Mutating a minibinder against YciE

A tryptophan near the N terminus is the most distinctive residue of this largely helical site on YciE, a bacterial ferritin-like metal-binding protein. The binder was an 87-residue miniprotein with two helices. All structures and changes in binding were computed, and none was checked by experiment.

Target sequence: MVGKDLLISWLNDAYGMENALIQVLEHQVKDAKDYPQEQIKIQEHLEQTRQHAQMVKECVESLGGSTSAMKTGMAKLFGQMQAVSTGAARDEMVKNALADCAAEHFEIASYSALIEAAQAAGEPQVAQVCQRILRDEEEMARWLQQNLPAVVQQTMTQVVKAR

Starting binder: MSARERIIRRFREAFEEFQKVAEQFLKLSLREAYSSDGFSSDFDDDDGDGDDDEDSYLEALEKRFRSYFSESSAFFAFAFDSFLDFL

Folding the sequences together gives this model.
């Protein structure tokens, strides 16, 4: 009971985070128009994030809870992510890559904690869902880190050229 | 170790891992900026007279990248504190 209420609360926080990331990623797809490899990956991850939001929502409902739009500091998280995405700076893709790395590492920690909370609450189906999401976020974090040199190199060429 | 302590540890570990990646990001960004052909390709006057603007540009770029790091670290710290309110 206490473990179930905590699990629902954290799943709601994750739901709010996934919805905020959907909006951030939608803007980032547009920012990546000159970076076709990155644009394809960001679009793929946007689709993953939409699926993750739905999966988390279904977990909340399966526990007898209801999703809420924003709880705790999720509105502040959303505002911070939007500020990163709305700049007109020519290094926007570098800024977006760092913001995405921060988001992915936070999501990795969040779903790792949710797996432990779901196991402690006796909710193995929720733990399994969170494990699937965690694997996707770990893959995206690795891709971002591996793709970092390419984004930096292209951005620095463009920034210097446009001076 | 209690479940609460393990969860707190996982968030600390994720924050430390993010910091390592962000520092690698900053180091790589600056190295690529110094290696950019924009500094060397059209600069045949590599004496001391013509590179003040380049140094000022690189300093401004470093400040921007450090600002991105600071914003992302603040985001992570705020999010971490929000989860701790439920423990």

A script chose the mutations, all in the binder, and each trial was built on and compared with the best design so far.

Trial 1. F83M and F86D replaced two phenylalanines near the end of helix 2. Their original contacts were unknown, since the starting design could not be placed reliably on the target. The changes seemed to help predicted binding, and both were kept. Met83 now lay against the target's Trp10, while Asp86 hydrogen-bonded to that tryptophan and formed a salt bridge with target Lys71. These polar partners probably suited an aspartate despite the like charge of target Asp13 nearby, though either mutation could have driven the gain.

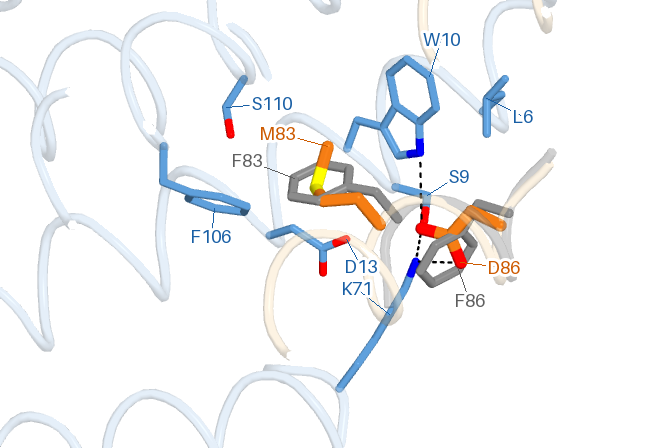
F86D and F83M near target Trp10, Asp13 and Lys71, with old side chains in gray, new ones in orange and target residues in blue. These views use one predicted model apiece and draw its polar contacts as dashes; some don't hold up in repeat predictions, and the text doesn't count them.

Trial 2. A33S changed a helix 1 alanine that rested on target Met156, while F69Y and E71I changed helix 2 residues that grazed target Leu98 and Lys95, respectively. What the set did, basically, was leave predicted binding about as it was, so it was not adopted. Ile71 packed against target Gln80, Met81 and Val84, but Ser33 only brushed Met156 and Tyr69 had no consistent partner. Gains and losses may have cancelled.

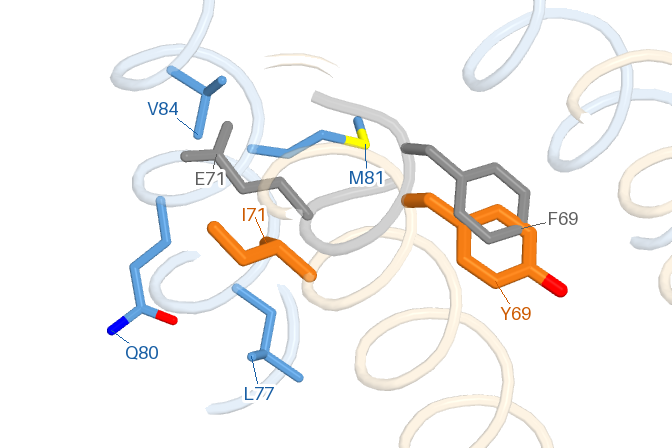
E71I and F69Y with target Leu77, Gln80, Met81 and Val84, the old binder overlaid on the new pose.

Trial 3. E17P put proline in the middle of helix 1, where the glutamate had made only glancing contact with target His105. In the predictions it underperformed the best design so far and was dropped. The variant had no dependable binding pose. Proline lacks the backbone NH needed for helical hydrogen bonding, so a distorted helix was a likelier cause than the missing glutamate.

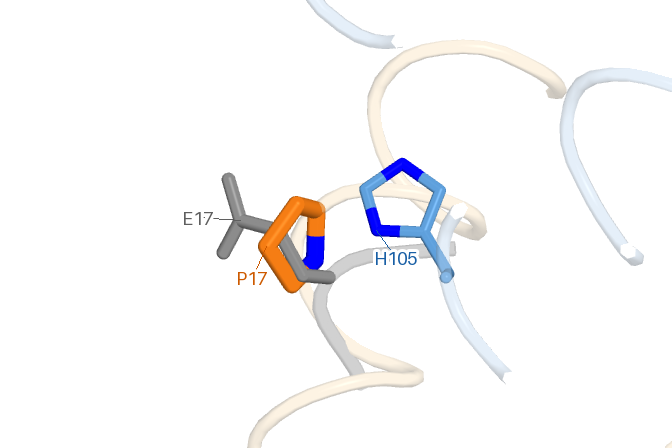
E17P beside target His105.

Trial 4. R10K, F69W and L87V came together. In helix 1, Arg10 had lain against target Ser112 and formed a salt bridge with Glu116. Phe69 had skimmed target Leu98, and the terminal Leu87 had packed on target Trp10. The set left the binder's modelled hold looser and was discarded. With no trustworthy pose, the cause was unclear, although the shorter valine might have covered the tryptophan less well.

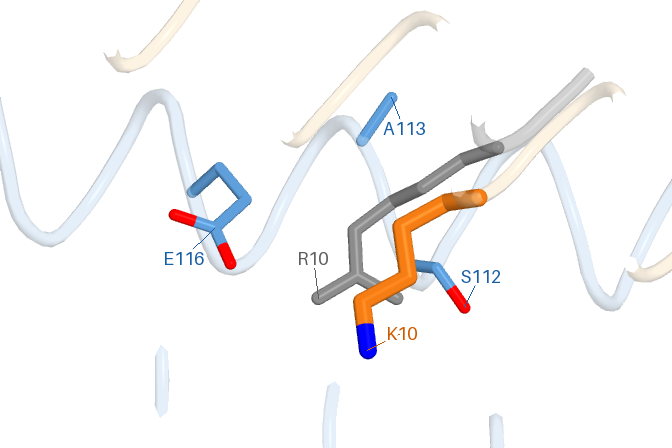
R10K with target Ser112, Ala113 and Glu116.

Trial 5. F18M replaced a helix 1 ring that sat against target Ala102 and His105. Per the calculations, it appeared to boost binding, and it was carried forward. Met18 still touched His105, but the pose shifted: binder Phe25 moved from target Leu98 to Gln145, and binder Ser72 and Phe75 picked up target Ala99 and Gln80, respectively. A flexible methionine may have let the helices settle in a way the rigid ring had not.

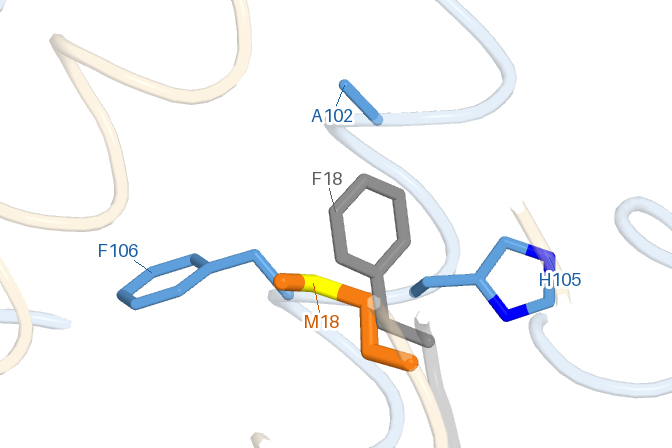
F18M with target Ala102, His105 and Phe106, the old binder overlaid on the new pose.

Trial 6. Y57L, E71N and A79E all fell in helix 2. Tyr57 had leaned on target Val160, Glu71 on target Val84, and Ala79 on target Met74 and Phe106. Predicted affinity was greatly diminished, and the set was rejected. No reliable complex emerged. My main suspect was A79E, which put a larger, charged side chain against a hydrophobic patch, but it was never tried alone.

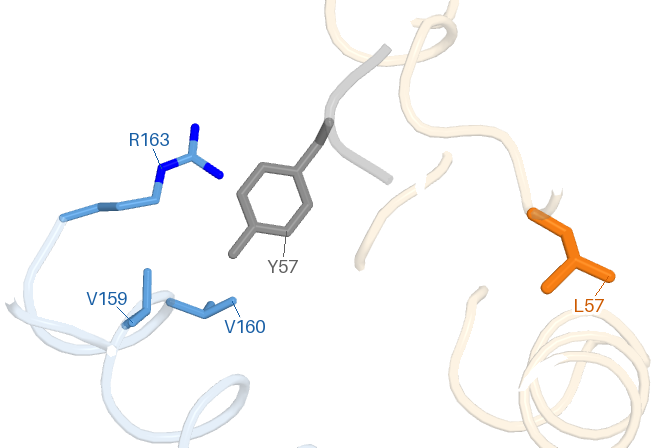
Y57L near target Val159, Val160 and Arg163, the variant overlaid on the earlier design's pose.

Trial 7. F25L shrank a helix 1 residue that contacted target Gln145 and Leu148. Y68W enlarged a helix 2 residue that hydrogen-bonded to target Asp91 and lay along Lys95. The pair seemed to hurt predicted binding and was not kept. The variant could not be positioned with confidence. Tryptophan is bulkier than tyrosine and lacks its hydroxyl, which might have mattered, but this trial could not separate the two mutations.

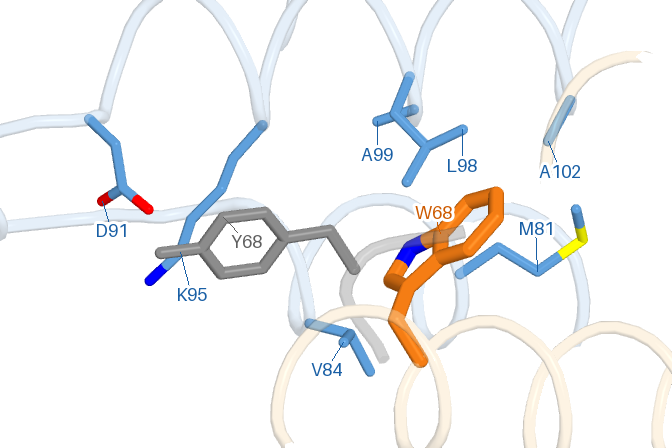
Y68W among target Met81, Val84, Asp91, Lys95, Leu98, Ala99 and Ala102.

Trial 8. R10I, A14E and F25L ran along helix 1. Arg10 had been paired with target Glu116, Ala14 had touched target Ala109, and Phe25 still met target Gln145 and Leu148. What these did, basically, was boost computed binding, and all three stayed. Ile10 gave up the salt bridge and packed on target Ala109 and Ser112. Glu14 reached far enough to hydrogen-bond with target His105 and lie against Ile108, while Leu25 nestled against target Leu98 and Leu148. The credit could not be divided, but the Arg10 salt bridge was evidently dispensable here, and leucine's success in this company shifted suspicion for trial 7 toward Y68W.

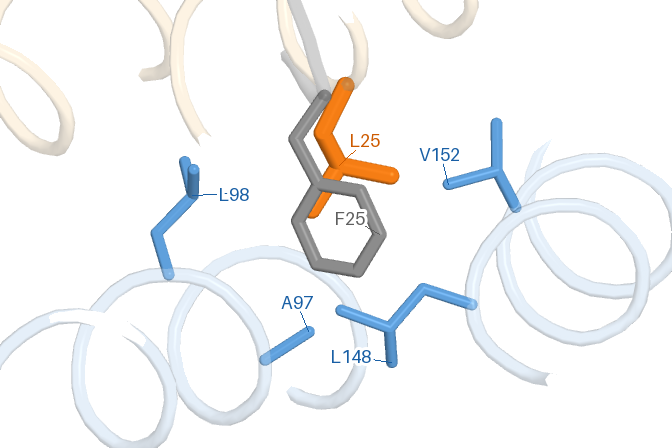
F25L with target Ala97, Leu98, Leu148 and Val152, the old binder overlaid on the new pose.

Trial 9. V21T and L28I were subtle changes in helix 1, where Val21 had contacted target Cys101 and Gln145, and Leu28 target Pro149. The pair was predicted to outperform the best design so far and was adopted. Thr21 stayed on Cys101, and Ile28 extended its packing from Pro149 to target Val152 and Gln153. Isoleucine's branching may have fitted that stretch of helix better, and threonine offered a hydroxyl near a polar glutamine, though neither was tested separately.

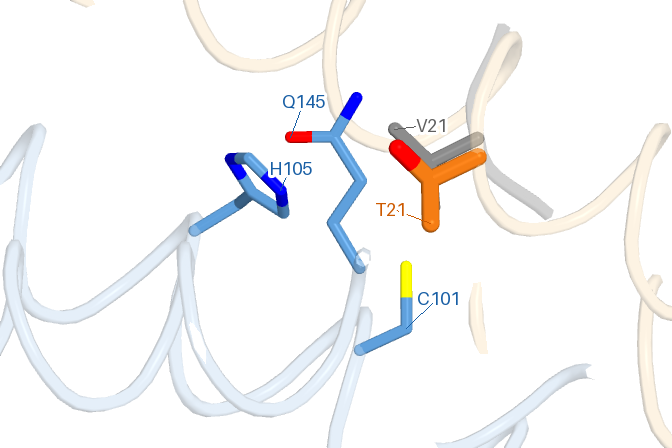
V21T with target Cys101, His105 and Gln145.

Trial 10. Y68W was combined with D86N. Tyr68 had been hydrogen-bonded to target Asp91, and Asp86 had hydrogen bonds to target Ser9 and Trp10 plus its salt bridge to Lys71. The mutations left the predicted hold far looser and were dropped. Trp68 left Asp91 for target Leu98 and Ala102, hydrogen-bonding to the Leu98 backbone. Asn86 made only faint contact with target Leu6, Ser9 and Trp10. Removing the charge relieved the repulsion from target Asp13, but that probably did not repay the lost polar network, and Trp68 may have added to the cost.

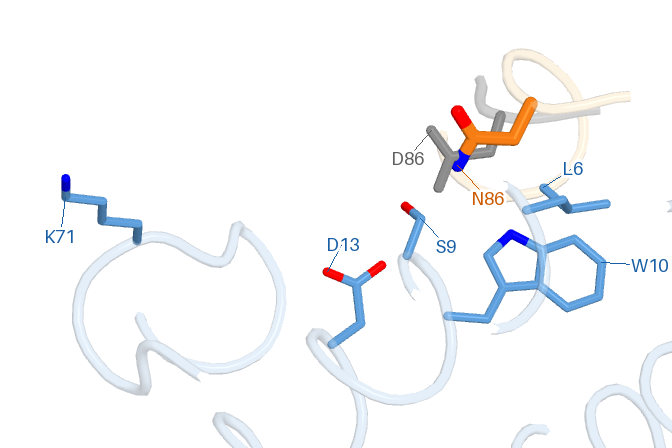
D86N with target Leu6, Ser9, Trp10, Asp13 and Lys71.

Trial 11. I7L altered a helix 1 residue touching target Trp10 and Ala113, and R64H altered a helix 2 arginine that formed a salt bridge with target Asp91. Per the modelling, the pair appeared to compromise binding severely, and it was set aside. Leu7 kept Trp10 but lost Ala113, as did binder Phe11. His64 hydrogen-bonded to Asp91, but histidine is shorter than arginine and mostly neutral. Poorer packing, the missing charge pair or both could have been responsible.

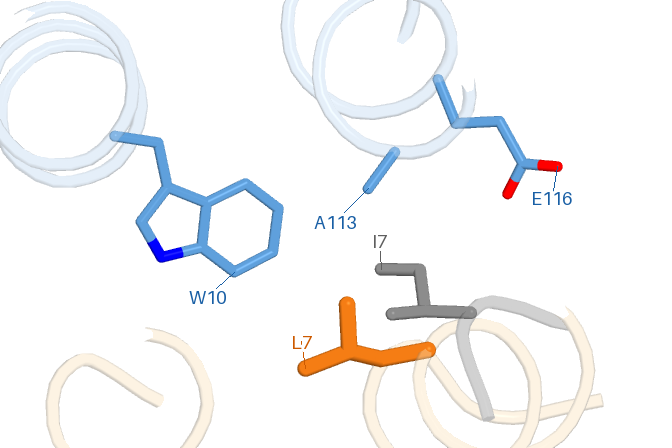
I7L with target Trp10, Ala113 and Glu116.

Trial 12. Y68W was paired with E71R. Tyr68 still lay against target Asp91 and Lys95, while Glu71 only grazed target Val84. Computed affinity fell far below that of the best design so far, so neither was kept. Trp68 again swung away from Asp91, toward target Leu98, Cys101 and Ala102, and Arg71 found no lasting partner. Y68W had now lost with three different companions, which suggested a poor fit for the larger ring without isolating it.

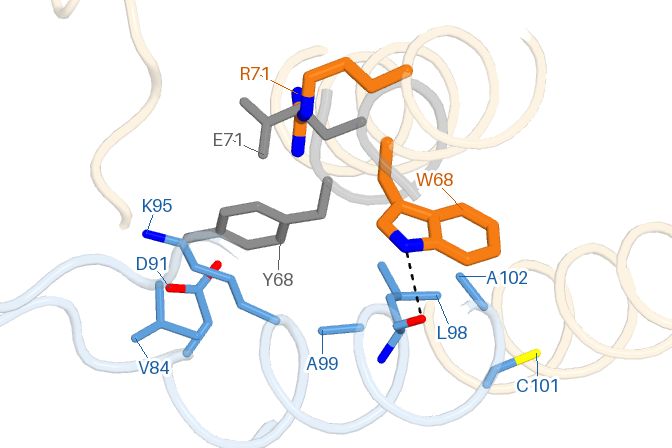
Y68W and E71R with target Val84, Asp91, Lys95, Leu98, Ala99, Cys101 and Ala102.

Trial 13. E17A trimmed the helix 1 glutamate that skimmed target His105, and S82E lengthened a helix 2 serine resting on target Met74. The changes seemed to help modelled binding, and both were carried forward. Ala17 remained marginal to the interface, whereas Glu82 lay against target Lys71 and Thr72 and hydrogen-bonded to the backbone of Thr72 and Gly73. Those backbone groups at the start of a target helix plausibly welcomed a carboxylate. Alanine may also have steadied helix 1, consistent with proline's poor showing there.

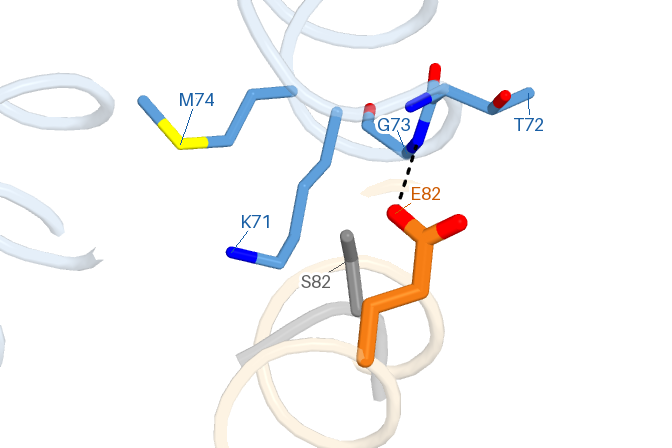
S82E with target Lys71, Thr72, Gly73 and Met74.

Trial 14. M18F restored the original phenylalanine where Met18 packed against target Cys101, Ala102 and His105. What it did, basically, was reduce predicted binding sharply, so methionine stayed. Phe18 touched the same residues, and its own contacts did not explain the drop. However, binder Thr21 lost target Cys101 and binder Leu25 lost target Ala97, hinting that the ring propped the helix away. Together with trial 5, this favored methionine in two different backgrounds.

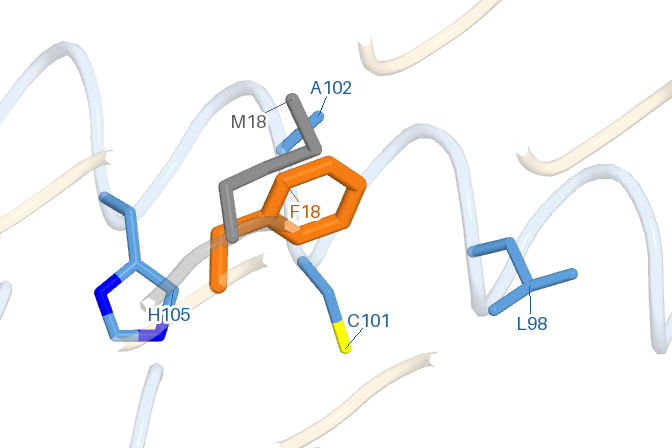
M18F with target Leu98, Cys101, Ala102 and His105.

Trial 15. E14D, I28E and L58Q were applied together. Glu14 had hydrogen-bonded to target His105, Ile28 had covered target Pro149, Val152 and Gln153, and Leu58 in helix 2 had lightly touched target Val160 and Arg163. The set was predicted to underperform the best design so far by a wide margin and was rejected. The pose shifted, Asp14 touched only target Ala109, and neither Glu28 nor Gln58 held a stable contact. Aspartate was probably too short to reach His105, and glutamate ill suited to a largely nonpolar patch, though their shares were unknown.

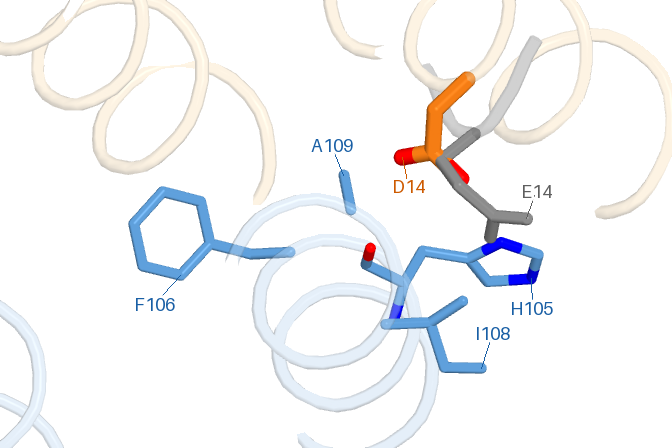
E14D with target His105, Phe106, Ile108 and Ala109.

The best design overall came from trial 13, with a confidently modelled interface and far better predicted binding than the start. It carried R10I, A14E, E17A, F18M, V21T, F25L, L28I, S82E, F83M and F86D.

Final binder: MSARERIIRIFREEFEAMQKTAEQLLKISLREAYSSDGFSSDFDDDDGDGDDDEDSYLEALEKRFRSYFSESSAFFAFAFDEMLDDL

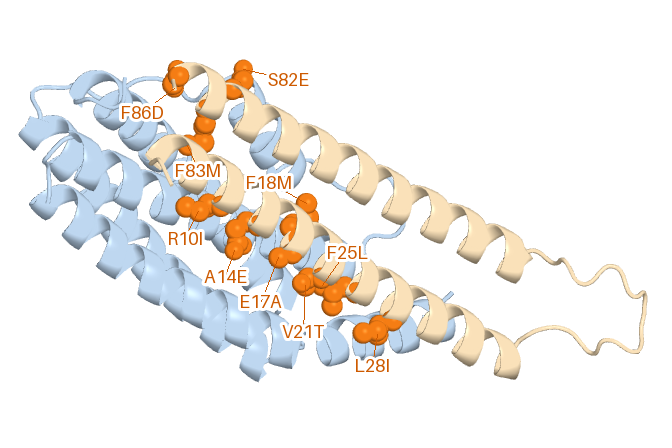
The final complex, with the target in pale blue, the binder in pale orange and side chains that differ from the start as orange spheres.

For this target, the predictions favored aliphatic side chains along binder helix 1: Ile7 and Ile10 near target Ala113 and Ala109, Met18 over target Cys101, Ala102 and His105, and Leu25 and Ile28 against the stretch from target Leu148 to Gln153. Between them, binder Glu14 and Thr21 supplied hydrogen bonds to target His105 and Gln145, respectively. On helix 2, they favored Arg64 opposite target Asp91, Tyr68 by target Lys95 and Leu98, and a small Ala79 against target Met74 and Phe106. At the binder's tip, Met83 and Leu87 covered target Trp10, with acidic Glu82 and Asp86 engaging the surrounding polar groups.

The clearest things to avoid, each tested alone, were proline at binder position 17 and phenylalanine at 18. On evidence from combined mutations only, the predictions also disfavored tryptophan at 68, charge at 28 or 79, a shorter acid at 14, and loss of the charge at 64 or 86.